The target is an ESAT-6-like protein from Propionibacteriaceae.

Target sequence: MSDKSVDRAAMHKATQQIEAKHQQIHQLQTRLQGQMTDLASRWHGNASTAFQQGYGQFDTEFEKVKQGLDKIHTSLVETLREYGAREEENQATANQIAGLIG

Starting nanobody binder, numbered sequentially like the target: QVQLQESGGGLVQAGGSLRLSCAASGSSSGILSMDWDRQAPGKQRELVATIYLLQNTRYADSVKGRFTISRDNAKNTVYLQMNSLKPEDTAVYYCNALSMNPGGRLYDYWGQGTQVTVSS

This is the structural model for those sequences.
């Protein structure tokens, strides 16, 4: 019952979704950074300083999410390489059998 | 579809540095990672360094700390900065791109290689 085939369309979709989400998160982070820089140019004092520190901590979470997506993407690529190598081996075996029959 | 051209190889003294370049042309859609591999005479090709699409990197133990892989997306070029070179690093260095088409099939594209020779 073990199925060696890989759902290639699903794997392709997964890589595209990871890449797209990484880009979307990066764009949100960049936009927010710009908005916070603009705010800091117009708002000063102790309350502004405290807010900027809190935003800095929040911005670090964006970096952690992006790093997590990078690691997931890397793991998916290595998994795809493993499946590709197994498919080449299986195809060589199938070609050998076909040659014996023909 | 993807053509890879390596450059930057040459003769260098032990302890020296070289920077290899791999310029990619053609369709870059679907590229998941790019590698530098090397092959010394009479030896099997070995992986040296990988850079993934989202910028994670990996290195062979033999080059870790001495080699750095990087990418310039604007130029579609991957680099290998090789420092503290040893005679054991002498090899033909090849660039490889791993690509996946919309149907999910993987393809490897290879450059023609560039010679690196490290003299003692």
């Amino acid at each position: 019952m073990s199925d060696k085939s890989v759902d290639r369309a699903a794997m392709h979709k997964a890589t595209q979704q990871i890449e797209a989400k990484h880009q979307q998160i990066h764009q949100l982070q960049t936009r927010l950074q710009g908005q916070m820089t603009d705010l800091a140019s117009r708002w000063h004092g102790n309350a502004s300083t405290a807010f900027q520190q809190g935003y800095g901590q929040f911005d670090t979470e964006f970096e952690k999410v992006k790093q997590g997506l990078d690691k997931i993407h890397t793991s998916l690529v290595e998994t795809l390489r493993e499946y590709g190598a197994r498919e080449e081996e299986n195809q060589a075996t199938a070609n050998q059998i076909a040659g014996l029959i023909g | 579809q993807v053509q890879l051209q390596e450059s930057g190889g040459g003769l260098v003294q032990a302890g020296g540095s070289l920077r290899l370049s791999c310029a990619a042309s053609g369709s870059s859609s679907g590229i998941l990672s790019m590698d530098w591999d090397r092959q010394a005479p009479g030896k099997q090709r070995e992986l040296v360094a990988t850079i993934y699409l989202l910028q994670n990197t990996r290195y062979a133990d033999s080059v870790k700390g001495r080699f750095t892989i990087s990418r310039d997306n604007a130029k579609n070029t991957v680099y290998l900065q090789m420092n503290s070179l040893k005679p054991e690093d002498t090899a033909v260095y090849y660039c490889n791109a791993l690509s996946m088409n919309p149907g999910g099939r993987l393809y490897d594209y290879w450059g023609q290689g560039t010679q690196v020779t490290v003299s003692s």

Every structure and binding outcome here comes from computational prediction, and none from measurement.

Problem: Does p.Asn101Asp, in the binder's CDR3, strengthen predicted binding?

Solution: No, it stays about the same. Asn101 only grazes target His12, and the similarly shaped aspartate does likewise, so the added charge apparently finds little use. The starting sequence remains the working design.

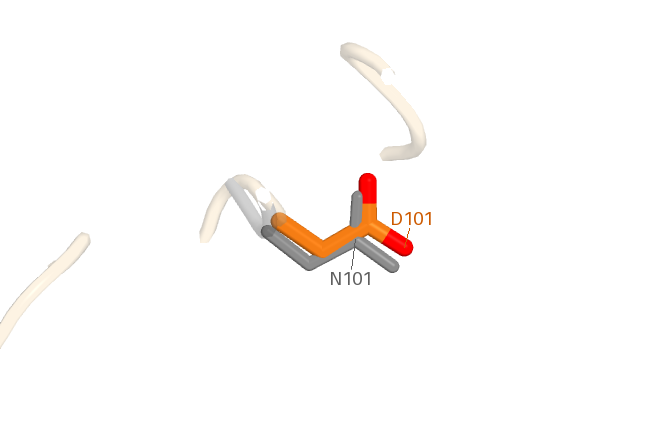
The p.Asn101Asp site, with no target residue near enough to draw; close-ups show old side chains in gray, new ones in orange and target residues in blue. Each close-up shows one of several predicted models, with close polar atoms joined by dashes; the text counts only contacts that most of the models share.

Problem: We would like to know whether combining p.Ser33Gly, p.Tyr52Leu, p.Leu98Val and p.Gly104Thr is a predicted downgrade.

Solution: Yes, a downgrade. Originally, binder Ser33 and Leu98 engage target Arg81, Tyr52 lies against target Thr74, Val77 and Glu78, and Gly104's backbone hydrogen-bonds to target Arg8. The candidate cannot be placed reliably, and blame cannot be pinned on any one mutation.

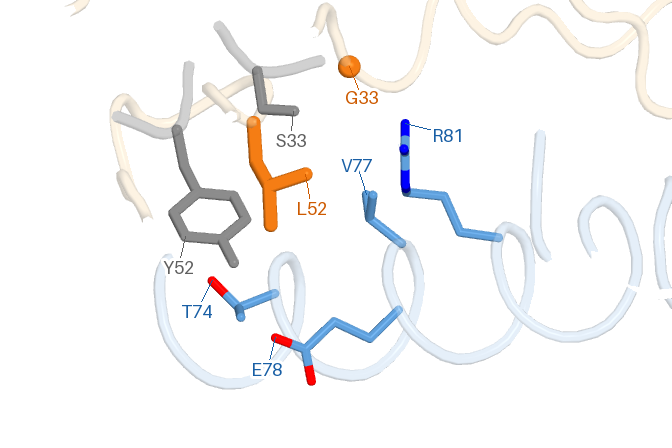
The p.Tyr52Leu and p.Ser33Gly sites with target Thr74, Val77, Glu78 and Arg81.

Problem: Would p.Ser33Asn alone, in CDR1, make a stronger or a weaker candidate?

Solution: Weaker, the prediction suggests. Serine hydrogen-bonds to target Arg81, whereas asparagine yields no dependable binding arrangement. Both are polar, so the larger amide may simply lack room.

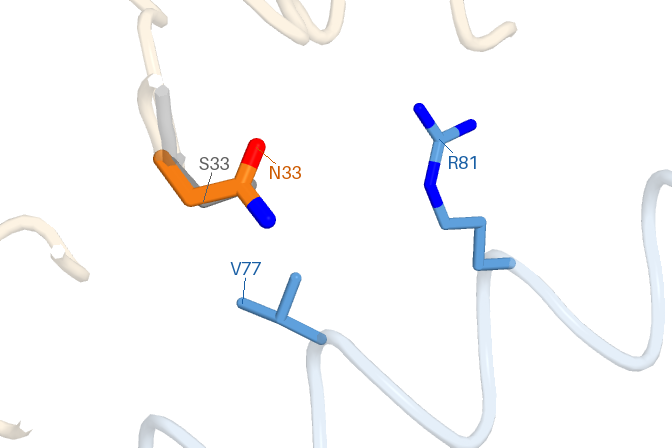
The p.Ser33Asn site with target Val77 and Arg81.

Problem: Do p.Leu32Pro, p.Asp35Thr, p.Thr50Asn and p.Gln55Leu together strengthen modelled binding?

Solution: No, it gets weaker, and the placement becomes uncertain. Binder Leu32 rests on target Val77 and Asp35 forms a salt bridge with target Arg81, while Thr50 and Gln55 make little contact. Losing the charge pair or constraining CDR1 with proline could each be responsible.

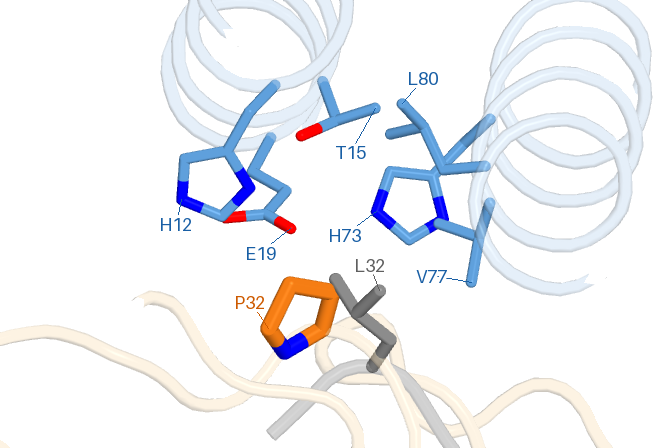
The p.Leu32Pro site with target residues including Glu19, His73 and Val77.

Problem: Should the CDR3 mutation p.Pro102Ala be considered a predicted downgrade?

Solution: No, essentially a lateral move. Proline brushes target His12, and alanine makes a backbone hydrogen bond to it. Removing the proline ring frees a backbone NH, but the new bond brings no clear benefit, and the mutation is not kept.

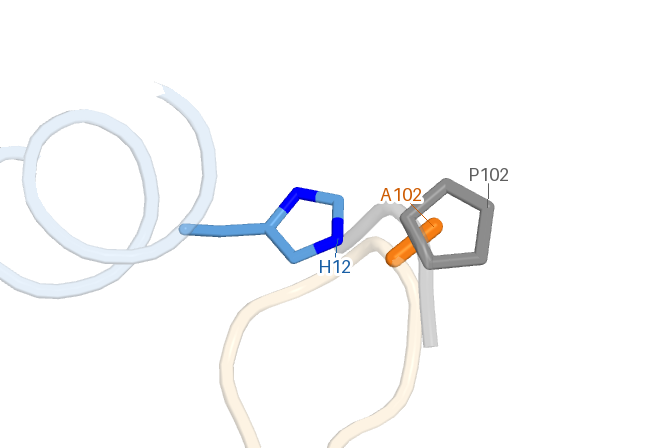
The p.Pro102Ala site with target His12.

Problem: Would p.Asn56Lys, in CDR2, be expected to bind more strongly or more weakly?

Solution: More weakly, it seems. Asn56 hydrogen-bonds to target Thr74 and, through backbone, to target Asp70. Lysine might look suited to that aspartate, yet no trustworthy complex emerges. A short, neutral amide probably fits the geometry better.

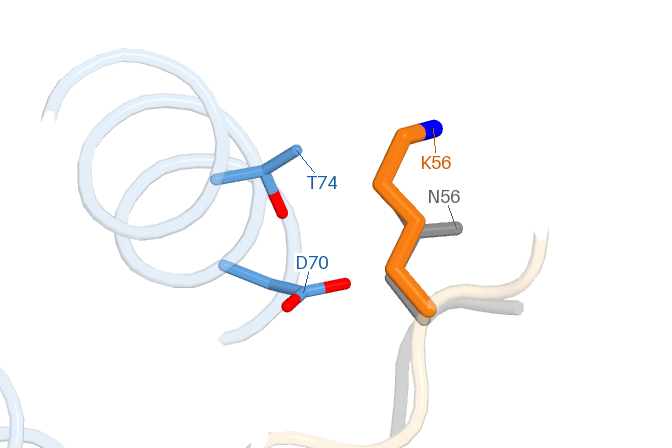
The p.Asn56Lys site with target Asp70 and Thr74.

Problem: Does combining p.Thr50Ser, p.Tyr52Phe, p.Leu54Thr and p.Gly104Asn strengthen predicted binding?

Solution: No, binding gets weaker, with no reliable fit. Phenylalanine lacks the hydroxyl that lets binder Tyr52 hydrogen-bond to target Glu78, and threonine offers less nonpolar surface than Leu54 presents to target His22, Asp70 and His73. Either could matter, as could enlarging Gly104 beside target Arg8.

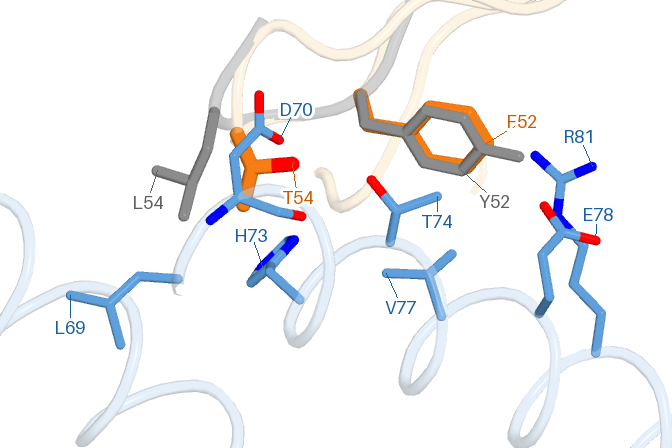
The p.Leu54Thr and p.Tyr52Phe sites, overlaid on the earlier pose, with target residues including Asp70, His73, Thr74 and Glu78.

Problem: We would like to know whether p.Ser33Ala is computed to be a downgrade.

Solution: No, an upgrade. Alanine gives up serine's hydrogen bond to target Arg81 and only lightly touches that residue and Val77. Given the asparagine result, small size seems to matter more here than hydrogen bonding, though the contacts do not explain the gain. This becomes the working design.

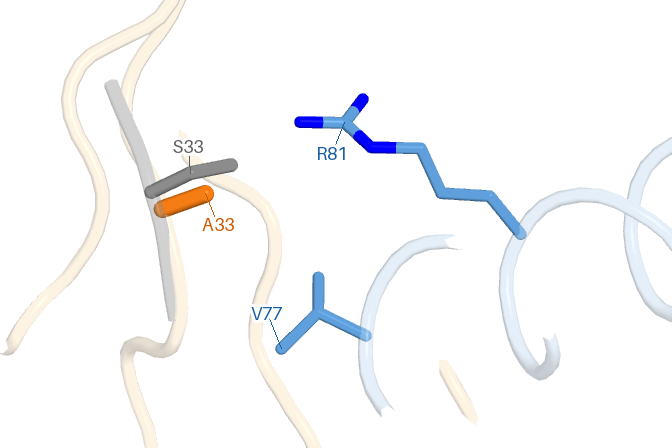
The p.Ser33Ala site with target Val77 and Arg81.

Problem: Would p.Gln55Gly, in CDR2, make a stronger or a weaker candidate?

Solution: Stronger, according to the prediction. Glutamine has no consistent partner in the working design, and glycine merely skims target Asp70. Glycine's backbone freedom may help the loop seat the neighboring Leu54 and Asn56. The working design now carries Ala33 and Gly55.

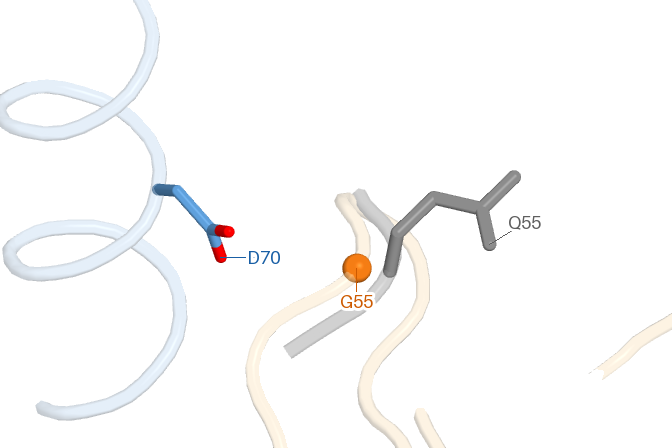
The p.Gln55Gly site with target Asp70.

Problem: Do p.Tyr52Phe, p.Leu53Phe, p.Gly55Leu and p.Leu98Tyr together strengthen modelled binding?

Solution: No, it gets far weaker. Binder position 52 loses its hydrogen bond to target Glu78, position 53 keeps target Glu19 but loses His73, and position 55 leaves target Asp70. Binder Met100 also releases target Thr15 and Leu80.

There are gains: Tyr98 reaches target Val77 and Leu80, while binder Arg58 pairs with target Glu78 and binder Asn96 hydrogen-bonds to target Arg81. These apparently cannot make up for the disturbed fit.

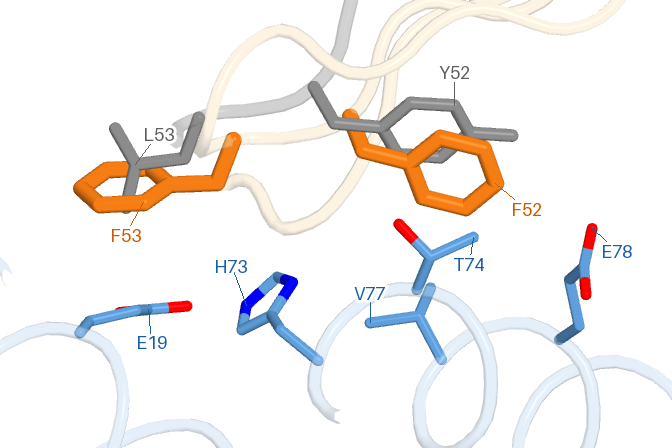
The p.Tyr52Phe and p.Leu53Phe sites with target Glu19, His73, Thr74, Val77 and Glu78.

Problem: Should p.Leu98Phe, in CDR3, count as a predicted downgrade?

Solution: No, essentially a lateral move. Leucine leans on target Arg81, and the larger ring also covers Val77 and Leu80. Binder Met100 meanwhile loses target Thr15, which may offset the extra packing. Leu98 stays.

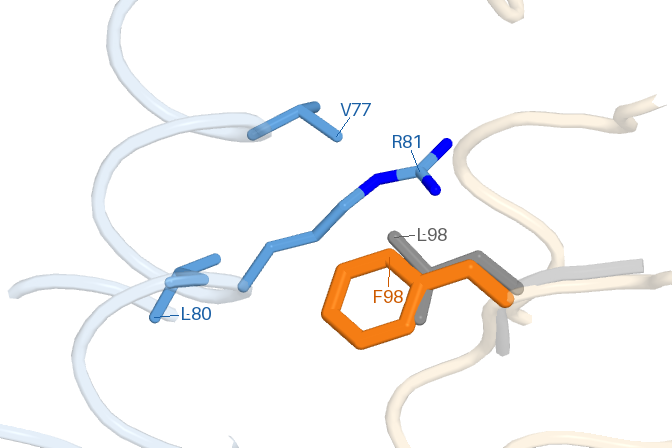
The p.Leu98Phe site with target Val77, Leu80 and Arg81.

Problem: Would p.Leu32Lys, in CDR1, be expected to make a stronger or a weaker candidate?

Solution: Neither; it seems equivalent. Lysine's hydrocarbon stem preserves leucine's contact with target Val77, and its charged tip adds a salt bridge to target Glu19. Binder Met100 again loses target Thr15, possibly cancelling the benefit. The working design is unchanged.

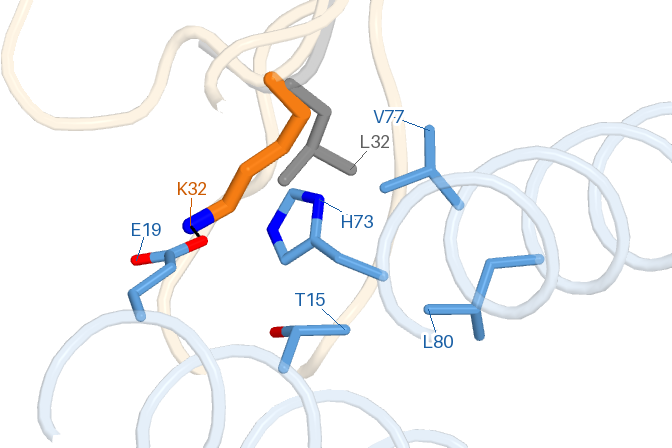
The p.Leu32Lys site with target residues including Thr15, Glu19 and Val77.

Problem: Does combining p.Gly55Val, p.Pro102His, p.Gly103Phe and p.Gly104Gln strengthen predicted binding?

Solution: No, it gets much weaker, and no convincing complex forms. Binder Gly55 lies near target Asp70, and positions 102 to 104 skim target Arg8, Ala9 and His12. Replacing three glycines with bulkier residues may crowd these surfaces or restrict the loops.

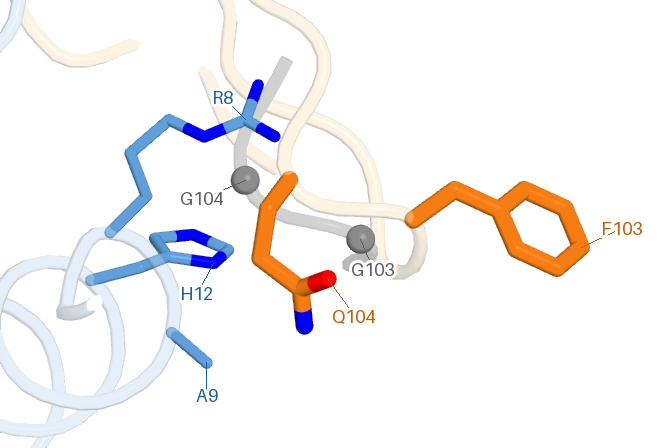
The p.Gly104Gln and p.Gly103Phe sites with target Arg8, Ala9 and His12.

Problem: We would like to know whether p.Arg58Lys, in CDR2, is a modelled downgrade.

Solution: No, roughly a lateral move. Arginine has only glancing contact with target Thr74 and Glu78, whereas lysine forms a salt bridge with Glu78. Such a pair may add little when it competes with water. Arg58 is retained.

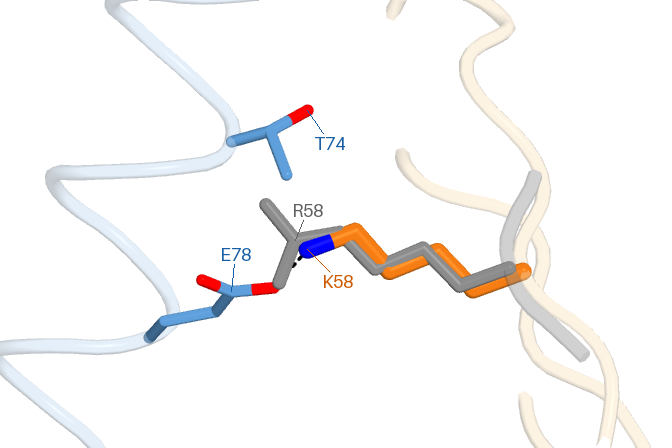
The p.Arg58Lys site with target Thr74 and Glu78.

Problem: Would p.Leu32Met, p.Tyr52Ser, p.Leu54Asn and p.Leu98Asp together give stronger or weaker predicted binding?

Solution: Far weaker, it seems, and the binding mode is unresolved. All four original residues supply packing, across target His22, Asp70, His73, Thr74, Val77, Glu78 and Arg81. Three become small polar or charged residues, which probably strips away too much nonpolar surface.

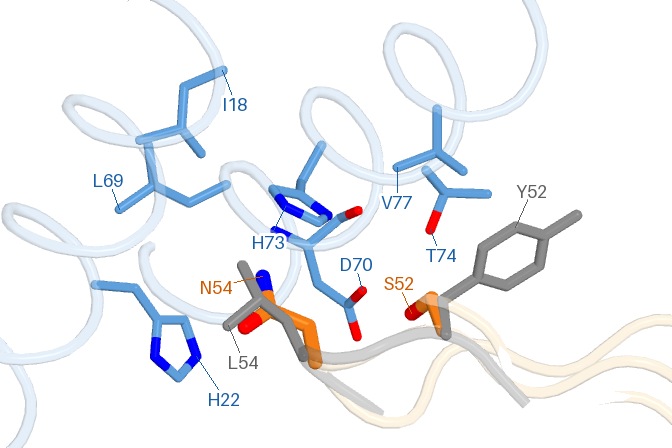
The p.Leu54Asn and p.Tyr52Ser sites, overlaid on the earlier pose, with target residues including His22, Asp70, His73 and Val77.

Problem: Do p.Tyr52Phe, p.Leu54Arg, p.Arg58Phe and p.Gly104Val together strengthen computed binding?

Solution: No, it gets far weaker, with no dependable placement. Binder positions 52 and 58 both lose polar groups near target Glu78, a charge replaces Leu54 against target His22 and His73, and a branched side chain appears beside target Arg8. Their separate effects are unknown.

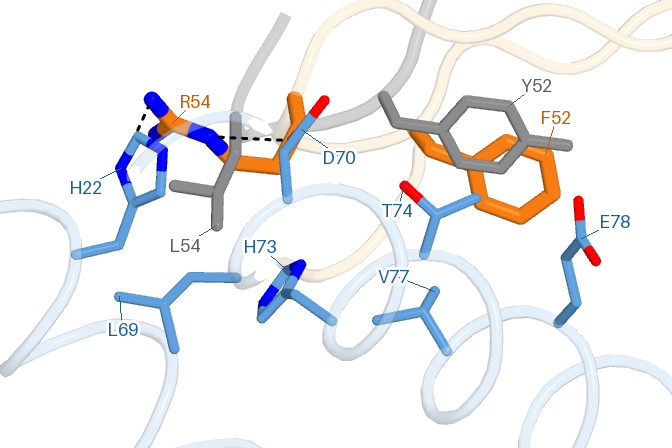
The p.Leu54Arg and p.Tyr52Phe sites with target residues including His22, Asp70, His73 and Glu78.

Problem: Should the candidate with p.Thr50Trp, p.Leu53Phe, p.Arg58Glu and p.Leu106Asp be considered a predicted downgrade?

Solution: Yes, a large one, and its position on the target is uncertain. Binder Leu106 normally nestles against target Leu80 and Arg81, and aspartate is a poor partner for leucine. Glu58 could also repel target Glu78, while the new rings may crowd Thr50's place near target Arg81 and Leu53's against target Glu19 and His73.

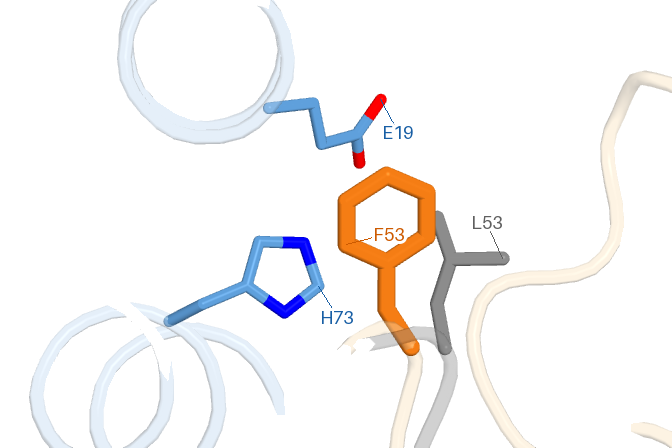
The p.Leu53Phe site, overlaid on the earlier pose, with target Glu19 and His73.

Problem: Would p.Leu32Lys, p.Met100Val, p.Pro102Ala and p.Gly104Ala together make a stronger or a weaker candidate?

Solution: Stronger, the prediction suggests. Binder Lys32 bridges to target Glu19 while retaining Val77. Ala104 sits against target Arg8 and His12, where glycine made only light contact, and forms a backbone hydrogen bond to Arg8. Ala102 still grazes target His12, and binder Asn101 gains a backbone hydrogen bond to it. On the other hand, Val100 keeps only target His12, giving up Thr15 and Leu80, and binder Leu53 loses target His73.

Lys32 and Ala102 each made little difference alone, so the gain may come from Val100, Ala104 or the combination. All four join the working design.

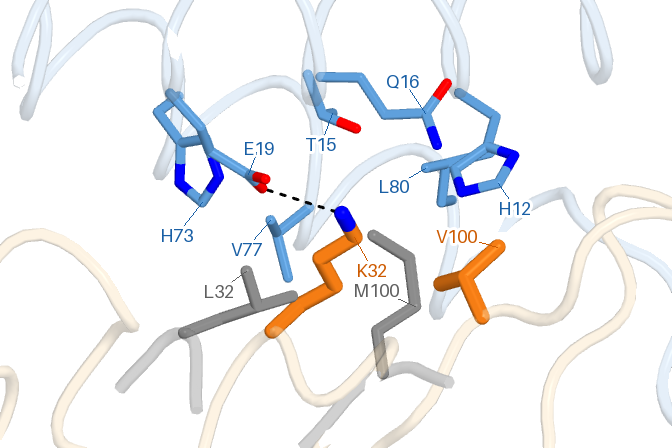
The p.Leu32Lys and p.Met100Val sites with target residues including His12, Thr15, Glu19, Val77 and Leu80.

Problem: Does combining p.Lys32Ser, p.Asn56Asp, p.Leu98Glu and p.Tyr107Ile strengthen predicted binding?

Solution: No, it gets far weaker, leaving no reliable arrangement. Serine cannot replace Lys32's salt bridge to target Glu19, and Asp56 puts a negative charge beside target Asp70. Leu98's contact with target Arg81 and Tyr107's with target Glu87 and Asn90 are also at risk. Any of these may contribute.

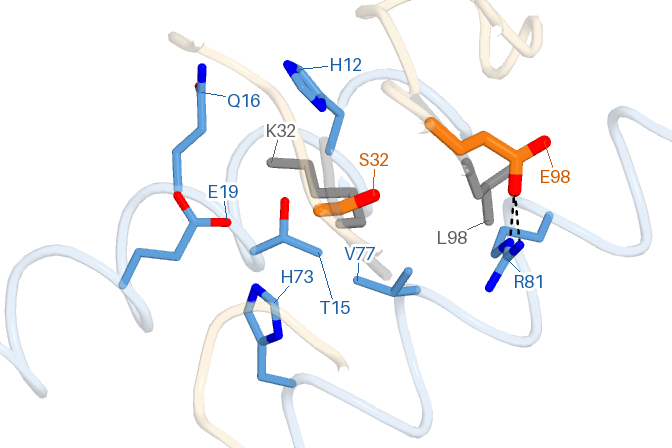
The p.Lys32Ser and p.Leu98Glu sites with target residues including Glu19, Val77 and Arg81.

The best design overall carries p.Leu32Lys, p.Ser33Ala, p.Gln55Gly, p.Met100Val, p.Pro102Ala and p.Gly104Ala. It is predicted to bind far better than the start, with moderate confidence in the modelled interface.

Final sequence: QVQLQESGGGLVQAGGSLRLSCAASGSSSGIKAMDWDRQAPGKQRELVATIYLLGNTRYADSVKGRFTISRDNAKNTVYLQMNSLKPEDTAVYYCNALSVNAGARLYDYWGQGTQVTVSS

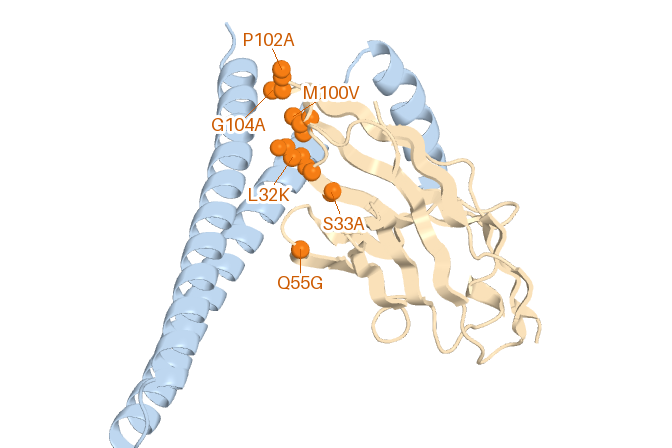
The whole final complex, with the target pale blue, the binder pale orange and side chains that differ from the start shown as orange spheres.

The predictions favor a binder that covers the target's helical surface from Asp70 to Arg81 with nonpolar side chains and well-placed polar groups. Binder Tyr52 spans target Thr74, Val77 and Glu78, Leu54 meets target His22, Asp70 and His73, and Leu53 meets target Glu19. Asn56 supplies short, neutral hydrogen bonding, and Leu98, or equally phenylalanine, lies against target Arg81. Binder Asp35 and Lys32 pair with target Arg81 and Glu19, respectively. In CDR3, Val100, Asn101 and Ala104 gather around target His12, with Ala104 also reaching Arg8. Leu106, Tyr107 and Asp108 extend the interface from target Leu80 to Asn90, including a salt bridge from Asp108 to target Arg86.

The clearest predicted gains come from small residues, alanine at binder position 33 and glycine at 55, and the clearest things to avoid are asparagine at 33 and lysine at 56. Less certainly, since these changes appear only in groups, the predictions disfavor replacing Tyr52 or Leu54, putting acids at 98 or 106, and adding bulk at 102 to 104. An extra salt bridge or hydrogen bond alone is not enough to expect stronger binding.